The starting design was a helical minibinder of 92 residues, modelled against the ribosome maturation factor RimM from Alphaproteobacteria.

Target sequence: MKGPKMSIQRAKNDYDICVGVITSVNGVKGYVKIRSFTDNPKDLANFKKLFDESNKEYQINIITLKKDYIIAGIEGIASRNDAEKLRNTRLYIKRSELPSAGSNEFYHADLMGLDAKLKNGTNFGVVKGVVNFGAGDILEIYDLNSEKTIYYPFTKQFVPEINLDKRHILLEPLEEVLAASE

Starting binder sequence: QTRAEMVADILGDDELMKKVFRQLEPIALKNGKKPQRLFVIFMQAFQEYAENPKKNDKVEKRLRKRLKRLGYSKESIEQVVEIMRNLAKLLD

Backbone model:
């Protein structure tokens, strides 16, 4: 499921990459907390064109910078009520705004922001990335409700379907299901 | 900084997680198991353990039961629990 699948999409396509999500409202001035999916959250304020799923563009300025999120002001948003409407909004850039990368980075970029779901329709959140500490890929899923990262083995057994057209991945439940047969 | 944010910082620390993996890998191999699976199980357990210190006994019991079902020896299970406890000391 890694690297080689990206040869079809190699180099020429300029597509949307999810770089963060607005998770909460911060204060009465309409500041928001934005969870970053980039390596450096301050880049969120430096992208040329930052937009949502409806192609609405956002201009943001950083109020507070943290390791994996920012508190930001959004141009045109000056109240808590207006900012609250933006909760759970996913923010995208065009792939061409990212630094030059090999085909492996291209593959990981395609996965960012996909909905992670069980077959029963339960939504775990959005794909945040893929990490590997020496034994194989581990899928990182950001749960929008709990604001936690969920870790999943990135294998055919536990991720049987990746659907780029529907913008989701399907997950198998972990091994608790097998224990129930005893 | 909230406790959940501190736990996320630990789990997001690449060098620290590589060190944890290097401790878990031989345990998985000794039991004929895949290191990746043990590491994912550990990360999930640690996250719950560290974020919910009042539930430590429950999380440890659940982790032991899960590893026993997967075929880990009692000695190996206690080594994994001890690694989890030691990692959680970073939050003290």
């Amino acid at each position: 499921m890694k690297g080689p699948k990206m040869s079809i999409q190699r180099a020429k396509n300029d597509y949307d990459i999810c770089v963060g999500v607005i998770t909460s409202v911060n204060g009465v001035k309409g500041y928001v907390k934005i969870r970053s999916f980039t390596d450096n959250p301050k880049d969120l304020a430096n992208f040329k064109k930052l937009f949502d799923e409806s192609n609405k563009e956002y201009q943001i300025n950083i109020i507070t910078l943290k390791k994996d999120y920012i508190i930001a002001g959004i141009e045109g948003i000056a109240s808590r009520n207006d900012a609250e409407k933006l909760r759970n909004t996913r923010l995208y850039i065009k792939r061409s705004e990212l630094p030059s990368a090999g085909s492996n980075e291209f593959y990981h970029a395609d996965l960012m922001g996909l909905d992670a779901k069980l077959k029963n329709g339960t939504n775990f959140g959005v794909v945040k990335g893929v990490v590997n500490f020496g034994a194989g890929d581990i899928l990182e899923i950001y749960d929008l409700n709990s604001e936690k990262t969920i870790y999943y083995p990135f294998t055919k057994q536990f991720v049987p379907e990746i659907n780029l057209d529907k913008r989701h991945i399907l997950l198998e439940p972990l091994e608790e299901v097998l224990a129930a047969s005893e | 900084q909230t406790r959940a944010e501190m736990v996320a910082d630990i789990l997001g620390d690449d060098e620290l997680m590589k060190k944890v993996f290097r401790q878990l890998e031989p345990i998985a191999l000794k039991n004929g198991k895949k290191p990746q699976r043990l590491f994912v199980i550990f990360m999930q357990a640690f996250q719950e353990y560290a974020e919910n210190p009042k539930k430590n006994d429950k999380v440890e019991k659940r982790l032991r039961k899960r590893l026993k079902r997967l075929g880990y020896s009692k000695e190996s299970i206690e080594q994994v629990v001890e690694i989890m406890r030691n990692l959680a000391k970073l939050l003290d």

Nothing here was measured: the structures were predicted, and every effect on binding was judged from a computed assessment of the interface.

The binder's third helix made most of the contacts. Its Phe39, Val40 and Met43 covered a hydrophobic surface formed by the target's Phe133, Ile138 and Tyr151 to Pro153, while its Gln36, Gln44 and Gln47 hydrogen-bonded to target backbone. Near the ends of that helix, Arg37 and Glu51 formed salt bridges with RimM's Glu175 and Lys148, respectively. The second helix leaned on the target loop from Phe133 to Ala135, and the first reached the target's Tyr151 and Lys33.

Each candidate made one change to the template, meaning the best design up to that point, and was compared with it.

## Candidate 1: Gly12Glu

Gly12, in the binder's first helix, only grazed the target's Lys67. Replacing it with glutamate was predicted to be neutral, and the template stayed as it was. Glu12 formed a salt bridge with the target's Lys128, but such pairs often gain little over leaving both charges in water, which may have been the case here.

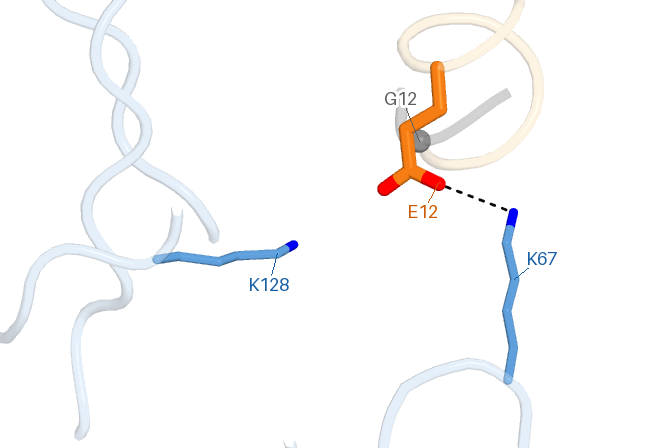
Gly12Glu is shown with the old residue in gray, the new one in orange and the target's Lys67 and Lys128 in blue. The close-ups each come from a single predicted structure, whose polar contacts are dashed; the text goes by what most predictions agree on, which may be fewer bonds.

## Candidate 2: Val40His

Histidine replaced the binder's Val40, which nestled among the target's Ile138, Tyr151, Tyr152 and Pro153. Computed binding went down, so valine stayed. The binder could no longer be placed reliably, leaving no new contacts to interpret. A larger, polar ring was probably a poor match for this hydrophobic site.

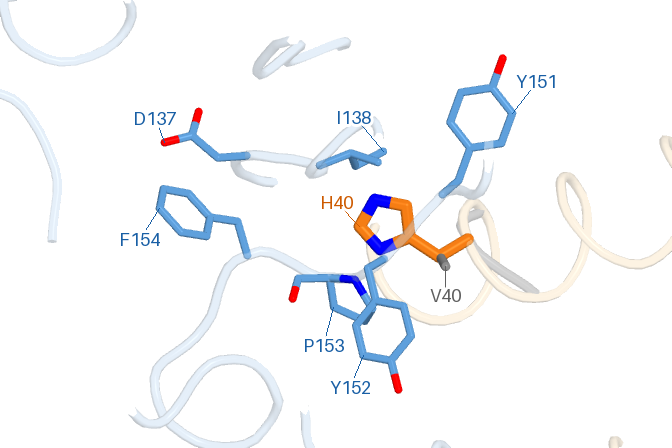
Val40His is overlaid on the template's pose, among target residues including Ile138, Tyr151, Tyr152 and Pro153.

## Candidate 3: Leu11Ile

In the first helix, Leu11 rested against the target's Tyr151 and was changed to its isomer, isoleucine. The change was predicted to be harmful and was dropped. No dependable binding geometry emerged. Since the two side chains are the same size, shape is the likely cause: isoleucine branches next to the backbone, which alters its reach and suits a helix less well.

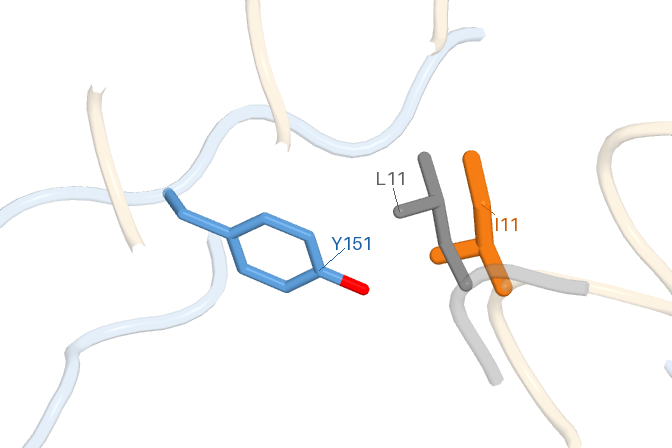
Leu11Ile is shown beside the target's Tyr151.

## Candidate 4: Val40Phe

Phenylalanine was tried in place of Val40, the binder residue seated against RimM's Ile138 and Tyr151 to Pro153. This candidate was predicted to bind more weakly and was set aside. Its position on the target was uncertain. With both a polar and a nonpolar ring disfavored, limited room seemed the simplest explanation.

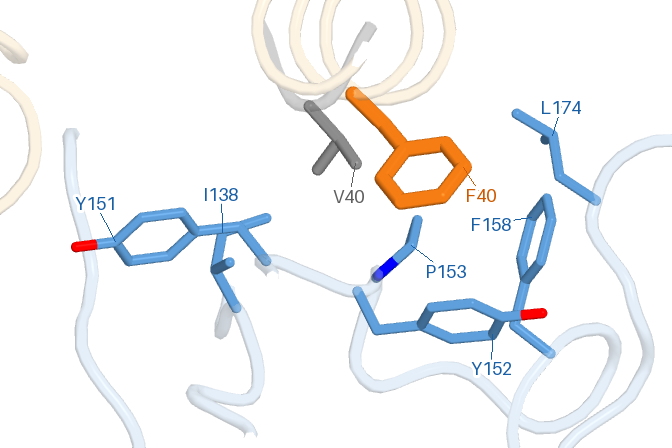
Val40Phe appears with the target's Ile138, Tyr151, Tyr152, Pro153, Phe158 and Leu174.

## Candidate 5: Pro35Leu

Pro35, early in the binder's third helix, had no consistent contact with RimM and was changed to leucine. The substitution was predicted to be harmless, though it offered no clear gain and was not kept. Leu35 reached the target's Ala135, but a lone methyl group presumably offered too little surface to matter.

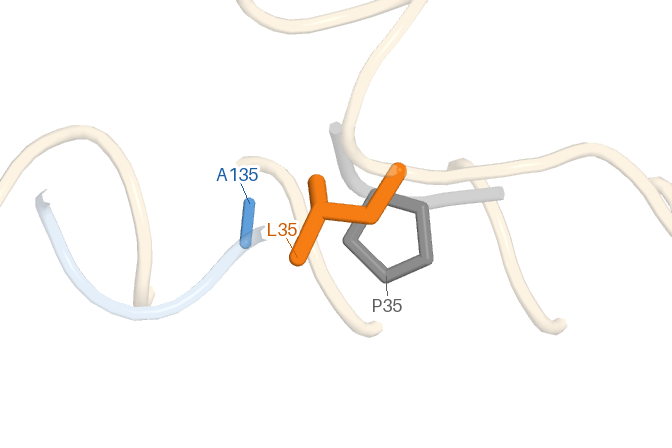
Pro35Leu is drawn with the target's Ala135.

## Candidate 6: Met43Tyr

Tyrosine took the place of Met43, which lay against the target's Tyr151 from the third helix. This was predicted to be deleterious, and methionine was retained. The modelled complex was too uncertain to read contacts from. A rigid ring may have been unable to follow a space that flexible methionine could fill.

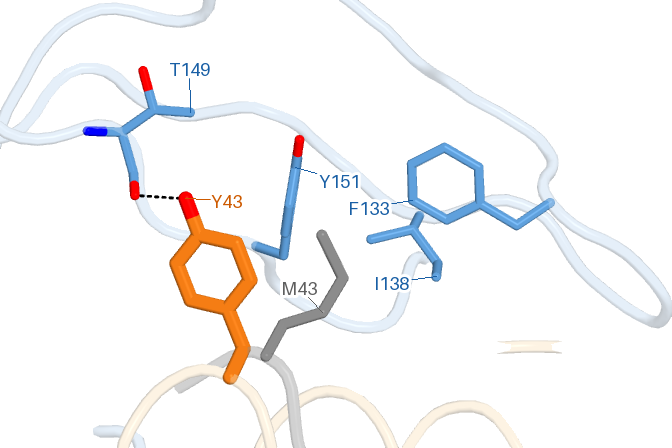
Met43Tyr is shown with the target's Phe133, Ile138, Thr149 and Tyr151.

## Candidate 7: Phe21Leu

The second helix's Phe21, which touched the target's Gly134 and Ala135, became leucine. Computed binding went up, and this candidate became the template. Leu21 kept both contacts and added the target's Phe133. The benefit could have come from that extra packing or from removing a bulky ring beside the loop.

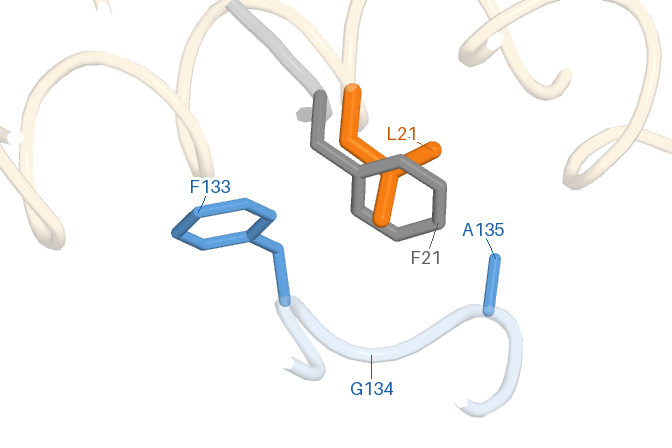
Phe21Leu is shown against the target's Phe133, Gly134 and Ala135.

## Candidate 8: Leu21Gly

Changing the new Leu21 to glycine removed the side chain that met RimM's Phe133, Gly134 and Ala135. Computed binding was about the same, and the template kept leucine. Gly21 had no lasting contact, but the binder's Arg37 and Ile41 picked up the target's Glu176, and its Met43 reached the target's Phe133. These contacts may have compensated, or leucine's advantage over phenylalanine may have been mostly relief from crowding.

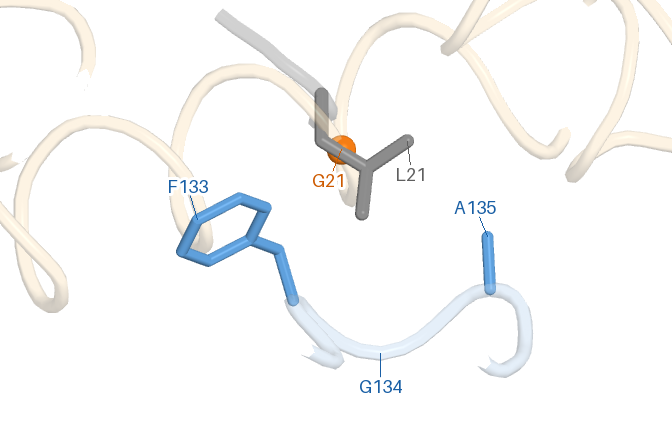
Leu21Gly appears beside the target loop from Phe133 to Ala135.

## Candidate 9: Leu21Pro

Proline was next substituted for Leu21, opposite the same three target loop residues. It was predicted to be strongly deleterious and was discarded. Pro21 touched only the target's Phe133, although other binder residues gained contacts with RimM's Ala135 and Glu176. Lost packing was an unlikely explanation, given that glycine was tolerated. More probably proline, with its constrained ring and missing amide hydrogen, strained the second helix.

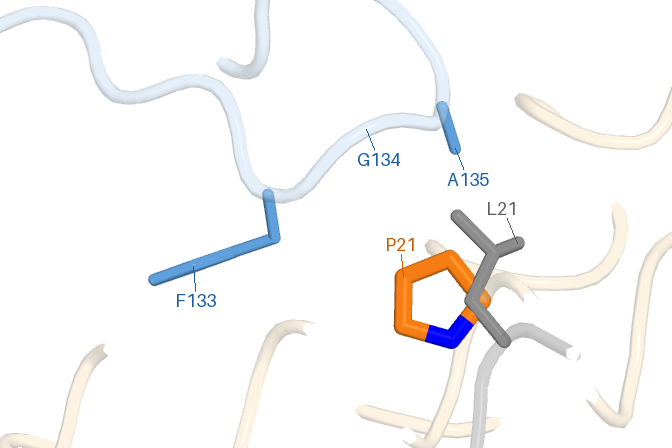
Leu21Pro is drawn with the target's Phe133, Gly134 and Ala135.

## Candidate 10: Gln44Asn

The binder's Gln44, hydrogen-bonded to the backbone of the target's Tyr151, was shortened by one methylene to asparagine. The change was predicted to be beneficial and joined Leu21 in the template. Asn44 preserved the hydrogen bond and also lay against RimM's Tyr151 and Glu176, while the binder's Arg37 gained a salt bridge to that glutamate. The shorter amide may have let the helix settle closer to the target strand.

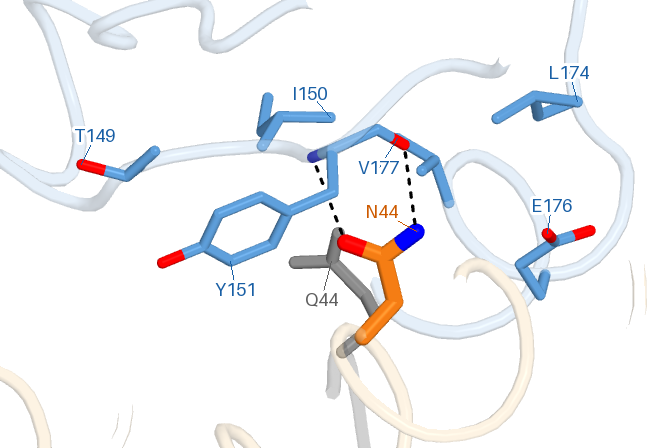
Gln44Asn is shown among target residues including Thr149, Ile150, Tyr151 and Glu176.

## Candidate 11: Arg37Asn

Asparagine replaced the binder's Arg37, which at this stage leaned on the target's Phe158 and paired with its Glu176. The predicted effect was neutral, so arginine remained. Asn37 still touched Phe158, and it met RimM's Leu178 and hydrogen-bonded to its Glu182. The binder's Lys33 and Ile41 also engaged this C-terminal stretch, and its Arg66 traded the target's Glu176 for a salt bridge with Glu175. That end of RimM seemed to accept alternative arrangements of similar worth.

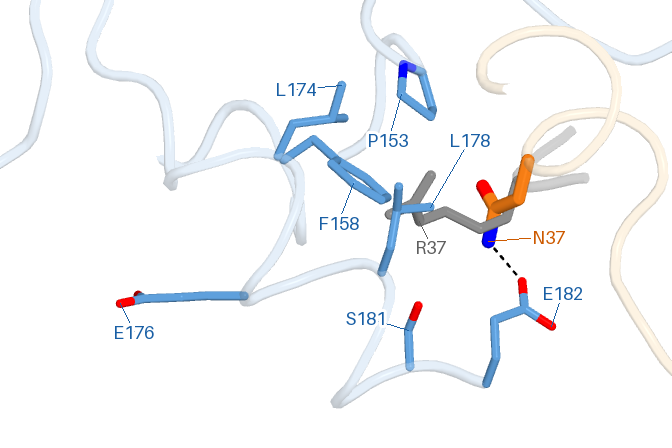
Arg37Asn appears with target residues including Phe158, Glu176, Leu178 and Glu182.

## Candidate 12: Phe39Met

In the third helix, Phe39 sat against the target's Phe133 and Ile138 and was changed to methionine. This candidate was predicted to bind more tightly and became the template, carrying Leu21 and Asn44 with it. Met39 kept both partners. Nearby, the binder's Met43 gained contact with RimM's Phe133, while its Asp14 lost that ring and its Gln36 lost the target's Ala135. A slimmer, flexible chain plausibly let the hydrophobic cluster fit together more comfortably.

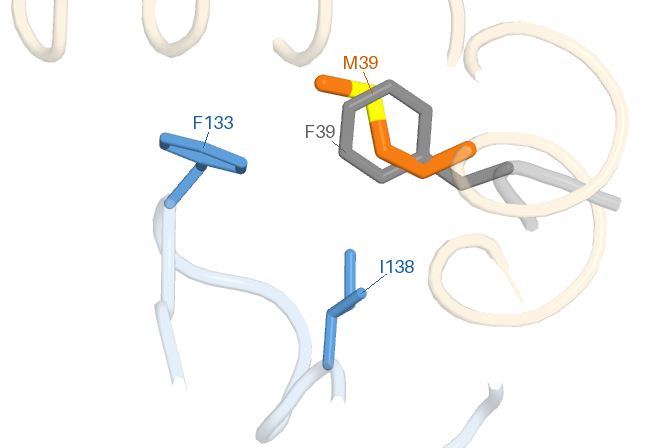
Phe39Met is shown with the target's Phe133 and Ile138.

## Candidate 13: Met43Ile

The binder's Met43, now spanning the target's Phe133 and Tyr151, was exchanged for isoleucine. Computed binding fell, and the template was unchanged. Ile43 touched the same two rings, so the contacts did not explain the result. Taken with the tyrosine candidate, it suggested a preference for a flexible, unbranched chain.

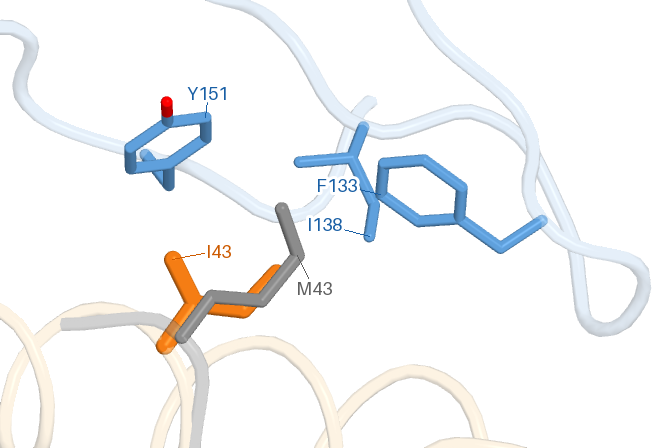
Met43Ile is drawn with the target's Phe133, Ile138 and Tyr151.

## Candidate 14: Leu21Ile

Isoleucine was tried at the binder's Leu21, which lay along RimM's Phe133, Gly134 and Ala135. The swap was predicted to be harmful and was not adopted. Ile21 kept the two outer partners but lost Gly134. Because glycine had done without all three, an awkward branch near the backbone was a likelier cause than the missing contact.

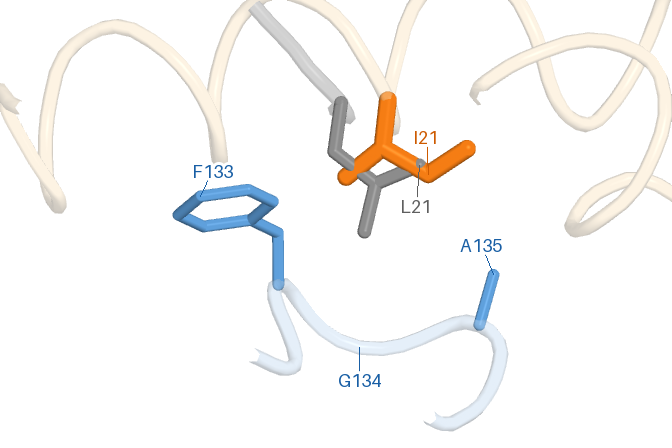
Leu21Ile appears next to the target's Phe133, Gly134 and Ala135.

## Candidate 15: Gly32Tyr

Gly32, in the loop before the binder's third helix, just brushed the target's Glu182 and was changed to tyrosine. Computed binding dropped sharply, so glycine stayed. Tyr32 found no stable partner, and the binder shifted on RimM. Its Glu25 and Arg37 made new contacts, but its Leu11, Met17 and Leu21 lost the target's Tyr151, Phe133 and Gly134, respectively. The loop may have needed backbone angles that only glycine adopts easily.

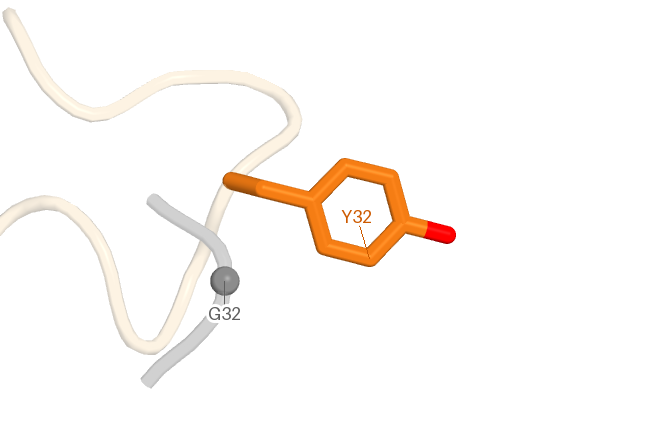
Gly32Tyr is shown with the template overlaid on the new pose and no target residue near enough to draw.

## Candidate 16: Met39Tyr

Tyrosine replaced the binder's Met39 at its contact with the target's Phe133 and Ile138. The candidate was predicted to bind far more weakly and was set aside. Tyr39 had the same partners, so the contacts alone gave no reason. Phenylalanine had already compared poorly with methionine, and tyrosine may have restored that bulk while forcing a hydroxyl into nonpolar surroundings.

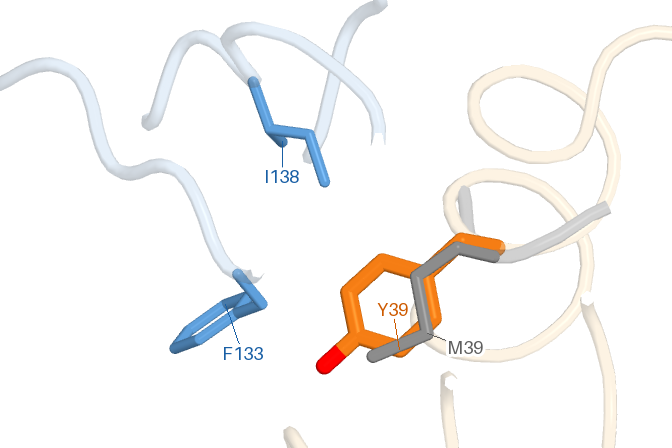
Met39Tyr is drawn beside the target's Phe133 and Ile138.

## Candidate 17: Met17Lys

In the second helix, Met17 rested on the target's Phe133 and was changed to lysine. This was predicted to be deleterious, and methionine was kept. Lys17 still touched the ring and formed a salt bridge with RimM's Glu140. Elsewhere, the binder's Asn44 picked up the target's Glu176, but its Leu11 lost the target's Tyr151. The new ion pair probably did not repay the cost of bringing a charge beside the hydrophobic cluster.

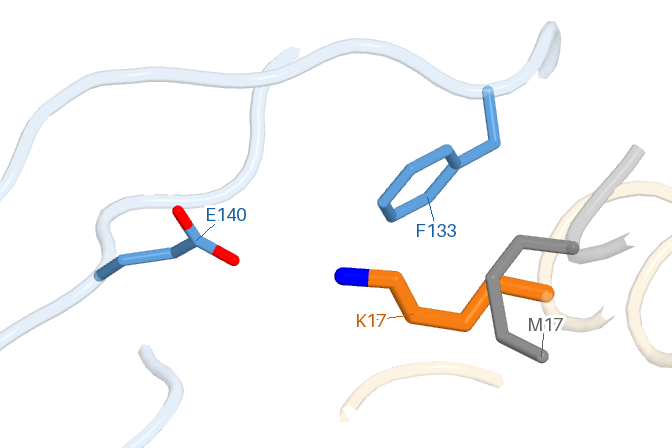
Met17Lys is shown with the target's Phe133 and Glu140.

## The final design

The best design was candidate 12, which combined Phe21Leu, Gln44Asn and Phe39Met and was predicted to bind far more tightly than the start.

Final binder sequence: QTRAEMVADILGDDELMKKVLRQLEPIALKNGKKPQRLMVIFMNAFQEYAENPKKNDKVEKRLRKRLKRLGYSKESIEQVVEIMRNLAKLLD

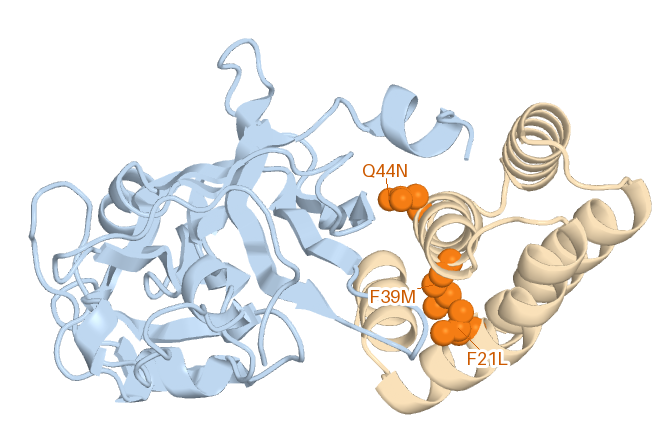
The whole final complex is shown with RimM in pale blue, the binder in pale orange and the side chains that differ from the start as orange spheres.

## What RimM wants from a binder

The predictions favored closely fitted, nonaromatic hydrophobic side chains over the target's Phe133, Ile138 and Tyr151 to Pro153. On the binder, that meant a small valine at 40, flexible methionines at 17, 39 and 43, and leucine at 11. Leucine also suited position 21, although glycine did about as well.

Around this core, the binder's Gln36, Asn44 and Gln47 hydrogen-bonded to the backbone of RimM's Asp137, Tyr151 and Thr149, respectively. Only position 44 was varied, and there the shorter amide was preferred. The binder's Glu51 and Arg66 paired with the target's Lys148 and Glu175, though their contributions went untested. Binder positions 12, 35 and 37 each tolerated a change, but the new contacts brought no clear predicted gain.

The predictions argued against aromatic rings at binder positions 21, 39, 40 and 43, isoleucine at 11, 21 and 43, and lysine at 17. They also strongly favored sparing the binder's backbone, by keeping proline out of position 21 and glycine in the loop at 32.